# A nanobody against the helical face of an arsenate reductase

The target is an arsenate reductase from a candidate-phyla bacterium, possibly a single domain of the protein. Its binding site is a mostly helical surface, with alanines and leucines set among charged side chains.

Target sequence: MRAILYDKSCDCPASELARRALADARVDFESRSLEAHPVDRDGALRLARGAKRFLVKTGAGFVRRDAVEEPVSDAQALDWLLHEDGLLRVPVLVWGDLLVRGYTDELYARALAEPPAPS

Starting nanobody: QVQLVESGGGLVRPGGSLRLSCAASGSTVSSMDMGWYRQAPGKQRELVARILTDGTASYADSVKGRFTISRDNAKNAVYLQMNSLKPEDTAVYYCNAIELHPRLTVYWGQGTQVTVSS

Backbone model:
Amino acid sequence: MRAILYDKSCDCPASELARRALADARVDFESRSLEAHPVDRDGALRLARGAKRFLVKTGAGFVRRDAVEEPVSDAQALDWLLHEDGLLRVPVLVWGDLLVRGYTDELYARALAEPPAPS
Amino acid sequence: QVQLVESGGGLVRPGGSLRLSCAASGSTVSSMDMGWYRQAPGKQRELVARILTDGTASYADSVKGRFTISRDNAKNAVYLQMNSLKPEDTAVYYCNAIELHPRLTVYWGQGTQVTVSS
């Protein structure tokens, strides 16, 4: 199952760290740069509705949400995923039914420990 | 630098058992999230089992009830007990470690072949 990393190609340290962590873990992924392929409000909602599990950076920590047990409303999804300029906050990793927003070492260690439904 | 060395692979008949071992050096297995991945020819690498630093274990649905991951801190090793083996379990099995401090670092073993065939 190929992962998609929504990122920025330059001047975004979080995007660089996300790419490095995935490459080091030998995750098969495709980068989709926001510069070339902007993701707006409707796009962010489509990503959120496709996910069943969320790992979302919150300040110094993160939240984990099982959307099957506790559904994510559109308002919550936009609060998590949409920047005030109306575009997707990056990096965002979509990996099967898992959505990861933001980067910290701890967040990505957790994402790598619980990858989406292996086949 | 952390090194991971797998052993215990081989040829086994369907329904048989194997125990894979992963010996670590350069750090302790209790301080890392440890896991087993497998890759069959022409397929993507997949997570089989993982044991976290707190001892929590998890498994891929395809191996639940047949495979058991465990950690032996005294031997600095992690094991994968594989029972009721099926031809579909044929793959190269890799030991993996994720170390969080001082920064996120991922380590891989070289792999060990498991072949399940009559």
């Amino acid at each position: 199952m190929r992962a998609i990393l929504y990122d920025k190609s330059c001047d975004c340290p979080a995007s660089e760290l996300a790419r490095r962590a995935l490459a080091d873990a030998r995750v098969d992924f495709e980068s989709r740069s926001l510069e070339a392929h902007p993701v707006d409000r409707d796009g962010a909602l489509r990503l959120a509705r496709g996910a069943k599990r969320f790992l979302v950076k919150t300040g110094a920590g993160f939240v984990r949400r099982d959307a099957v047990e506790e559904p994510v409303s559109d308002a919550q999804a936009l609060d998590w995923l949409l920047h005030e300029d109306g575009l997707l906050r990056v990096p965002v990793l979509v990996w099967g039914d898992l959505l990861v927003r933001g980067y910290t070492d701890e967040l990505y260690a957790r994402a790598l420990a619980e990858p989406p439904a292996p086949s | 630098q952390v090194q991971l060395v797998e052993s215990g692979g081989g040829l086994v008949r369907p329904g048989g058992s194997l125990r894979l071992s992963c010996a670590a050096s350069g750090s302790t297995v209790s301080s890392m999230d440890m896991g087993w991945y497998r890759q069959a020819p022409g397929k993507q690498r997949e997570l089989v089992a993982r044991i976290l630093t707190d001892g929590t274990a998890s498994y891929a649905d395809s191996v639940k009830g047949r495979f058991t991951i465990s950690r032996d801190n005294a031997k600095n090793a992690v094991y994968l007990q594989m029972n009721s083996l099926k031809p579909e379990d044929t793959a190269v099995y890799y030991c993996n470690a994720i170390e969080l401090h001082p920064r996120l670092t991922v380590y891989w073993g070289q792999g060990t072949q498991v072949t399940v065939s009559s």

Both chains are numbered sequentially, without an antibody numbering scheme, and edits always refer to the binder. All structures and outcomes here are computed, and none has been confirmed by experiment.

At the start, the binder's CDR3 lies across target D24, A25 and the helix running from D105 to A113. Binder R50 in CDR2 reaches the end of that helix, while the framework meets the target near R26, D28 and P115. Each step edits the parent, meaning the best design so far, and is judged against it.

## The loops around the helical face

Step 1 is S58Y/V106I. Binder S58, in CDR2, has no lasting contact, and V106, in CDR3, rests on target D24 and A25. The modelled interface improves, and this design becomes the parent. Y58 now lies against target P115, I106 keeps the valine's partners, and binder Q44 stops packing against target M1. An aromatic ring suits a proline surface and isoleucine adds a little nonpolar bulk, so either edit could contribute.

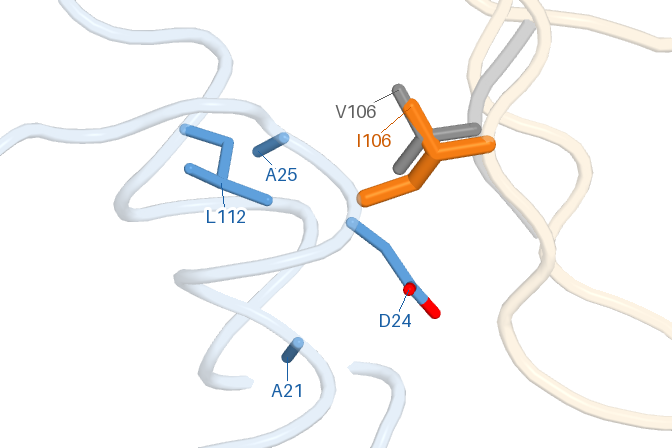
V106I beside target A21, D24, A25 and L112, with the old side chain gray, the new one orange and target residues blue. Each close-up shows one of several predicted models, with close polar atoms joined by dashes; only those that persist from model to model count as bonds in the text.

Step 2, L100I/L104I, changes CDR3. L100 sits against target D105 and E106, while L104 covers target D105 and A109 and hydrogen-bonds to D105 through its backbone. The variant underperforms badly in silico, and the model cannot place it reliably. Isoleucine is as hydrophobic as leucine but branches nearer the backbone, which suggests that shape matters at one or both positions.

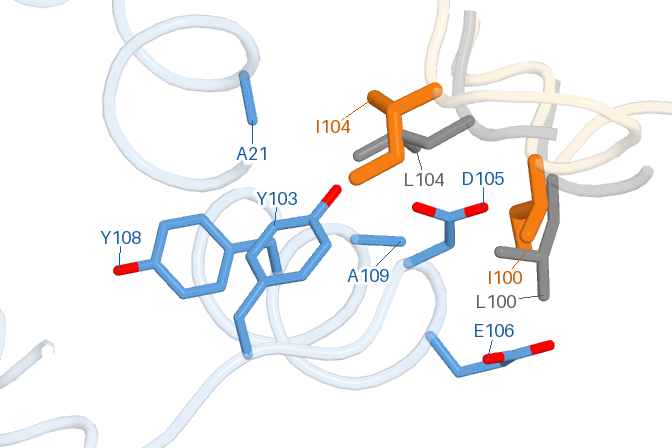
L100I and L104I with target D105, E106, Y108 and A109.

Step 3 makes D33F/P102G. D33, in CDR1, only grazes target A113, and P102, in CDR3, has no stable partner. This pair outperforms the parent in silico and is carried forward. F33 spreads over target A109, R110 and A113, and G102 brushes target D105. Binder R50 adds a hydrogen bond to the backbone of target A113, which binder I98 now also touches. A ring plausibly covers the exposed alanines better than a carboxylate, though glycine may also help by relaxing the loop.

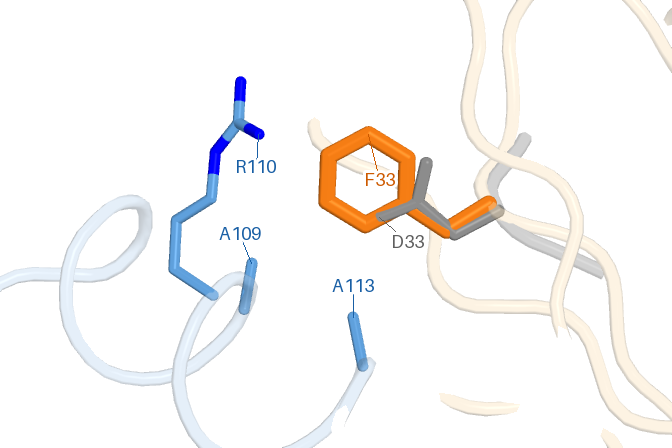
D33F with target A109, R110 and A113.

## The helix end and the CDR3 flanks

In step 4, R50V/L52A alters CDR2. R50 hydrogen-bonds to the backbone of target L112 and A113 and leans on A113, while L52 lightly touches target R110 and A113. The modelled interface deteriorates sharply, leaving no dependable pose. Arginine can donate hydrogen bonds to the free carbonyls at a helix end and valine's side chain cannot. That is a likely cost, although the shorter residue at 52 may share the blame.

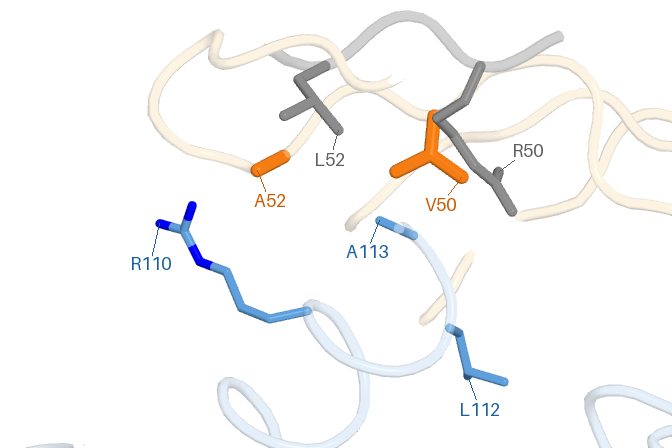
R50V and L52A with target R110, L112 and A113.

Step 5 combines T53D/I98L. T53, in CDR2, makes no regular contact, and I98, in CDR3, lies on target A109, L112 and A113. The result outperforms the parent in silico and takes its place. D53 stays off the target, L98 keeps A109 and L112 but gives up A113, and binder L47 gains target E114. These contacts do not clearly explain the gain, which cannot be assigned to either edit.

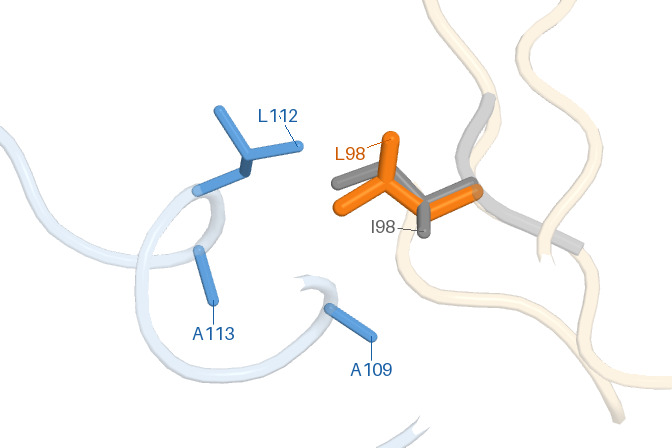
I98L with target A109, L112 and A113.

Step 6, L100R/I106K, puts positive charges into CDR3. In the parent, L100 covers target D105, E106 and A109, and I106 covers target D24 and A25. The design falls far short of the parent in silico, with no trustworthy placement. Although both positions face acidic residues, their job may be to cover alanines and the carbon stems of those acids, which compact nonpolar side chains do well.

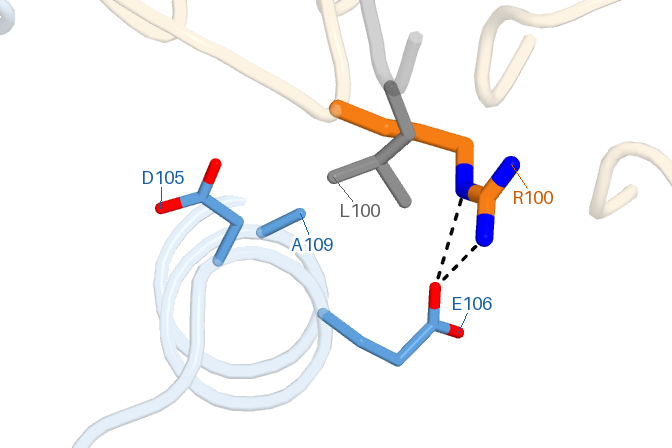
L100R with target D105, E106 and A109.

Step 7 tries R50M/L52D, replacing the arginine bonded to the backbone of target L112 and the leucine that skims target R110 and A113. Here the modelled interface deteriorates greatly. M50 still packs against A113 but makes no hydrogen bond, and D52 forms a salt bridge with R110. Binder L104 also loses its packing on target Y108 and A109. The new ion pair apparently cannot make up for these losses.

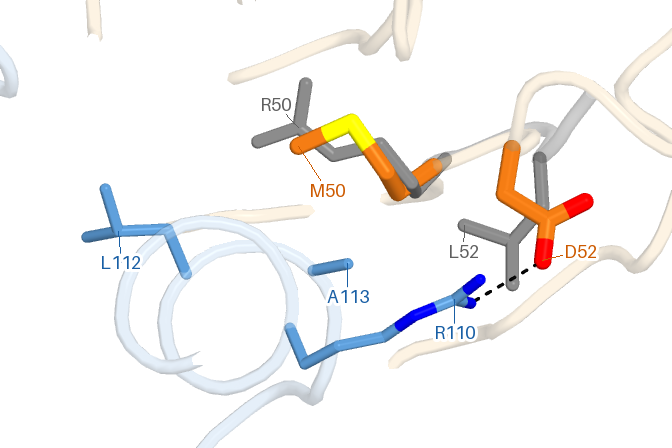
R50M and L52D with target R110, L112 and A113.

Step 8 is G102D/I106L, both in CDR3. G102 just reaches target D105, and I106 rests on target D24 and A25. The variant underperforms by a wide margin in silico, and its position on the target is uncertain. Aspartate could be repelled by D105 or restrict the turn, and leucine could fit less well where the β-branched valine and isoleucine have both packed.

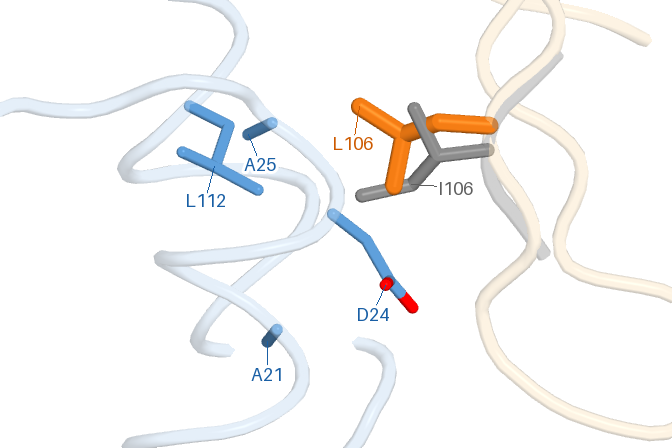
I106L with target A21, D24, A25 and L112.

Step 9, R50G/L52G, removes the CDR2 side chains that meet target L112 and A113 and graze R110. A large deterioration of the modelled interface follows. G50 hardly reaches A113, G52 has no consistent contact, and binder L104 loses target A109. The framework picks up contacts instead: binder Y37 hydrogen-bonds to the backbone of target L112, Q44 bonds to target D28, and L47 meets target A113. This suggests a shifted fit that does not replace the original CDR2 contacts.

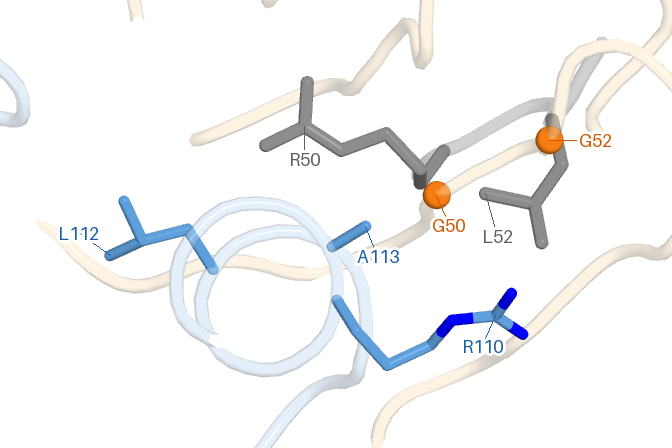
R50G and L52G with target R110, L112 and A113.

## The CDR3 tip and the neighboring loops

Step 10 pairs L52W/L104K. L52 is in marginal contact with target R110 and A113, while L104 bonds to target D105 through its backbone and packs against D105, Y108 and A109. In silico the pair underperforms severely, and no reliable pose emerges. Lysine would bring a charge onto a partly nonpolar patch, and tryptophan may be too large for the space beside the helix.

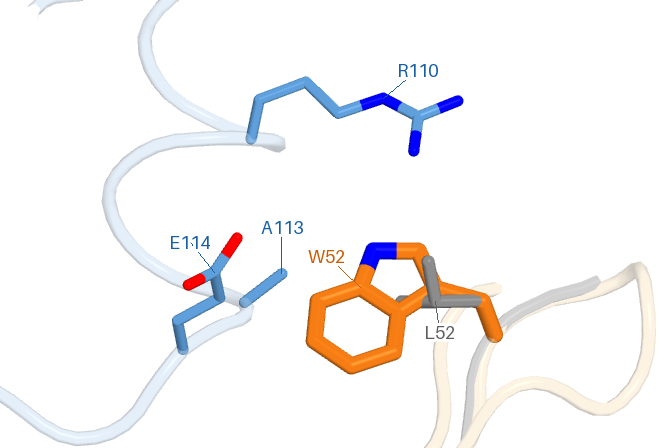
L52W laid onto the parent's pose, with target R110, A113 and E114.

Step 11, F33H/G102L, edits the CDR1 ring over target A109, R110 and A113 and the CDR3 glycine next to target D105. The modelled interface deteriorates so far that the binder has no well-defined placement. Histidine is smaller and more polar than phenylalanine, so it may cover the alanines less well. Leucine could also crowd the turn.

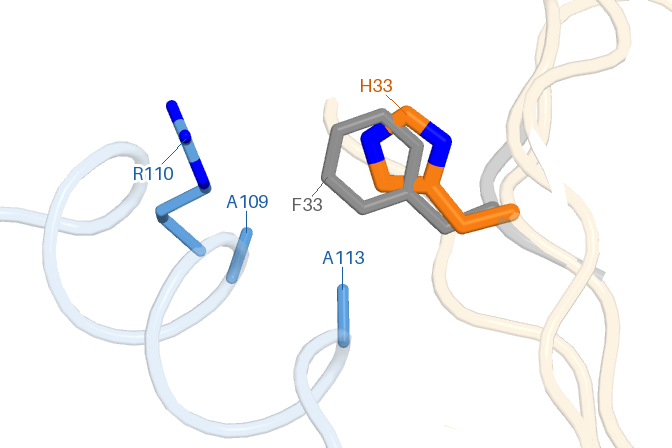
F33H with target A109, R110 and A113.

In step 12, F33L/L104R replaces the same ring, along with the leucine on target D105, Y108 and A109. This design heavily underperforms the parent in silico, without a credible pose. Leucine at 33 stays nonpolar but lacks a broad, flat face. Arginine at 104 could in principle pair with D105, but it may be a poor match for Y108 and A109.

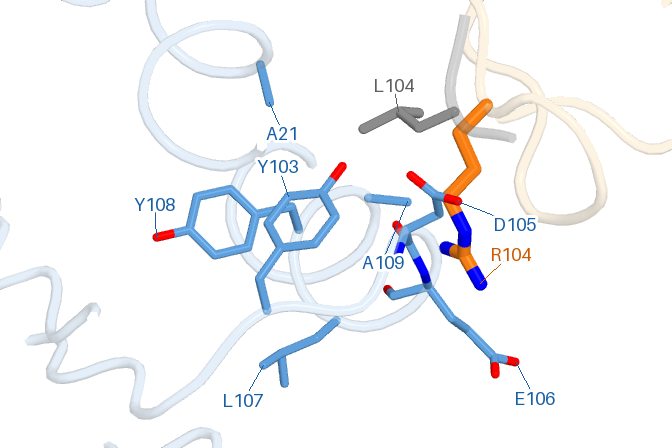
L104R laid onto the parent's pose, with target D105, Y108 and A109.

Step 13 makes G102S/L104M, where the glycine grazes target D105 and the leucine lies across D105, Y108 and A109. The modelled interface suffers a steep deterioration, and the pose is unresolved. Both edits are chemically mild, so the CDR3 tip may depend on precise geometry, whether glycine's backbone freedom, leucine's forked end or both.

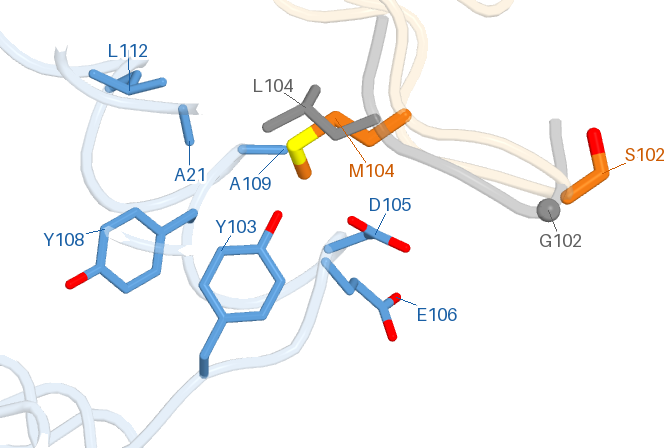
L104M and G102S laid onto the parent's pose, with target D105, E106, Y108 and A109.

Step 14 is Y59E/R103Y. Binder Y59, in CDR2, brushes target P115, and binder R103, in CDR3, lightly touches target L17 and D105. The variant underperforms markedly in silico. E59 has no steady partner, the new tyrosine only skims D105, and binder L98 regains target A113. Such small contact changes do not explain the size of the drop. One possibility is that the binder's more negative charge is unfavorable near this acid-rich site.

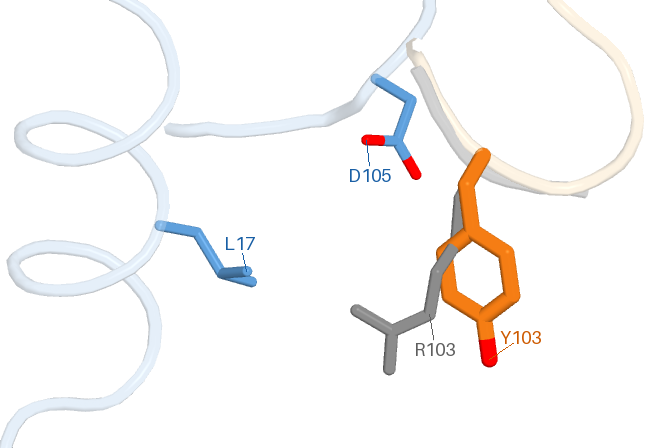
R103Y with target L17 and D105.

Step 15, L100N/L104N, changes the CDR3 leucines that together cover target D105, E106, Y108 and A109. The modelled interface deteriorates drastically, with no convincing pose. Asparagine is close to leucine in outline but polar, so the loss of nonpolar cover on the helix is a reasonable explanation.

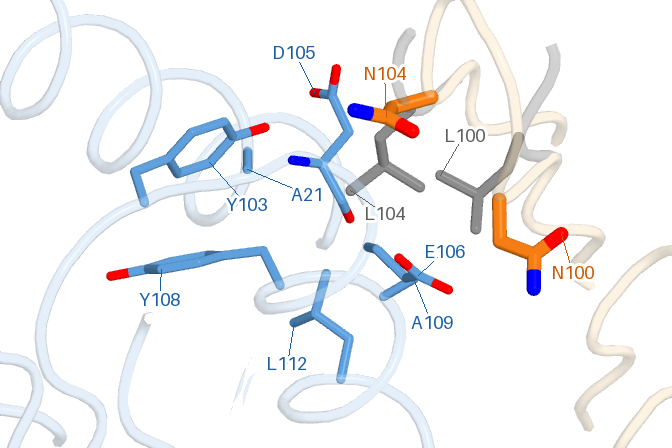
L100N and L104N laid onto the parent's pose, with target D105, E106, Y108 and A109.

Step 16 introduces R103G/L104Y in CDR3, where the arginine skirts target L17 and D105 and the leucine sits on D105, Y108 and A109. It underperforms strongly in silico and cannot be positioned with confidence. Tyrosine may be too bulky for the leucine's seat, while glycine removes a positive charge near D105 and may loosen the loop.

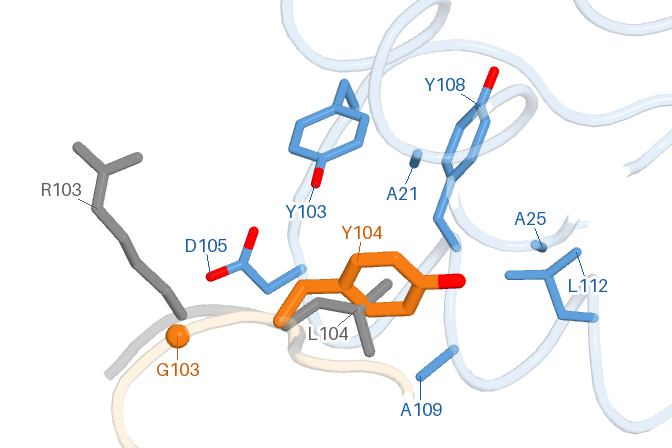
R103G and L104Y with target A21, D105, Y108 and A109.

## The rims at target E114 and A25

Step 17 is Y58E/I106V. In the current parent, binder Y58 lies against target E114, and I106 against target D24 and A25. The modelled interface deteriorates substantially, and the pose becomes unreliable. Valine packed at 106 in the starting design, so suspicion falls on the glutamate, which would place like charges together near E114.

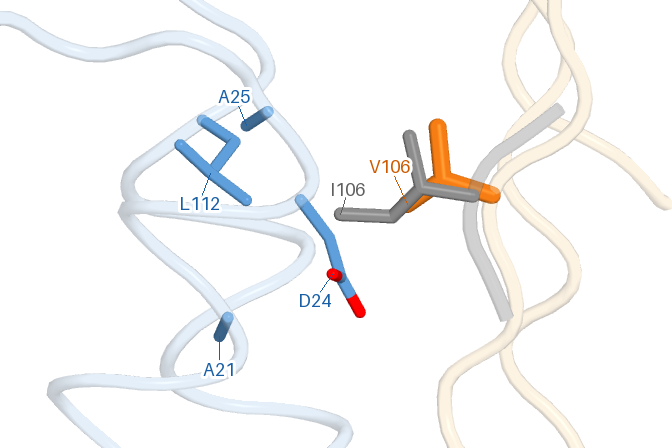
I106V laid onto the parent's pose, with target A21, D24, A25 and L112.

Step 18, Y58S/I106V, restores the starting residues at those same positions, facing target E114 and target D24 and A25. It underperforms the parent in silico, though less severely than step 17. V106 keeps D24 and A25, S58 only grazes target A113 and P115, and binder L47 loses E114. Binder R103 gains packing on target L17 and a salt bridge to target D105, which apparently do not compensate.

The variants of steps 17 and 18 differ only at position 58, so glutamate is predicted to be worse there than serine. The reversal also supports the pair from step 1, without separating its members.

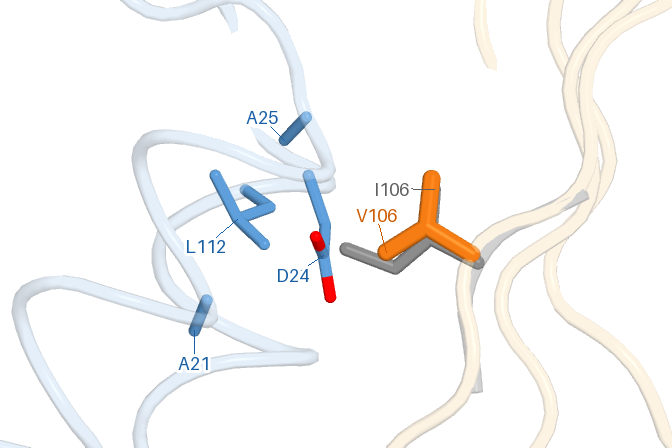
I106V with target A21, D24, A25 and L112.

## The complete interface

The best design overall is the parent established in step 5, carrying D33F/T53D/S58Y/I98L/P102G/V106I. It far outperforms the starting nanobody in silico, and its interface is predicted with confidence.

Final nanobody: QVQLVESGGGLVRPGGSLRLSCAASGSTVSSMFMGWYRQAPGKQRELVARILDDGTAYYADSVKGRFTISRDNAKNAVYLQMNSLKPEDTAVYYCNALELHGRLTIYWGQGTQVTVSS

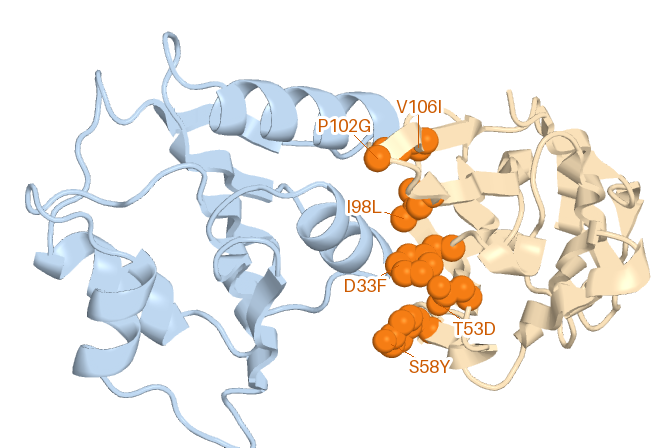
The whole final complex, with the target pale blue, the binder pale orange and the side chains that differ from the start as orange spheres.

## What this target wants from a binder

The predictions favor close nonpolar cover of the target helix from D105 to A113. Binder F33 lies over A109, R110 and A113, L98 over A109 and L112, and L100 and L104 over the acidic start of the helix and A109. L104 also meets target Y108 and bonds to D105 through its backbone. At the helix end, the predictions favor arginine at binder position 50, hydrogen-bonded to the backbone of target L112.

At the rims, the favored design has tyrosine at 58 against target E114, isoleucine at 106 on target D24 and A25, and glycine at 102 in the CDR3 turn. The framework completes the surface, with binder L47 and A60 at target P115 and W108 bonded to the backbone of target D24. Binder R45 remains close to the like-charged target R26, and no step tests that pairing.

The predictions argue against glutamate at 58 and against trading the CDR3 packing residues for charged or polar ones, even beside the target's acids. New salt bridges do not rescue the variants that form them. Every variant that replaces F33, R50, L100 or L104 fares far worse, some despite conservative chemistry. Each also carries a second edit, so these residues are best treated as a set to preserve, with their individual contributions unresolved.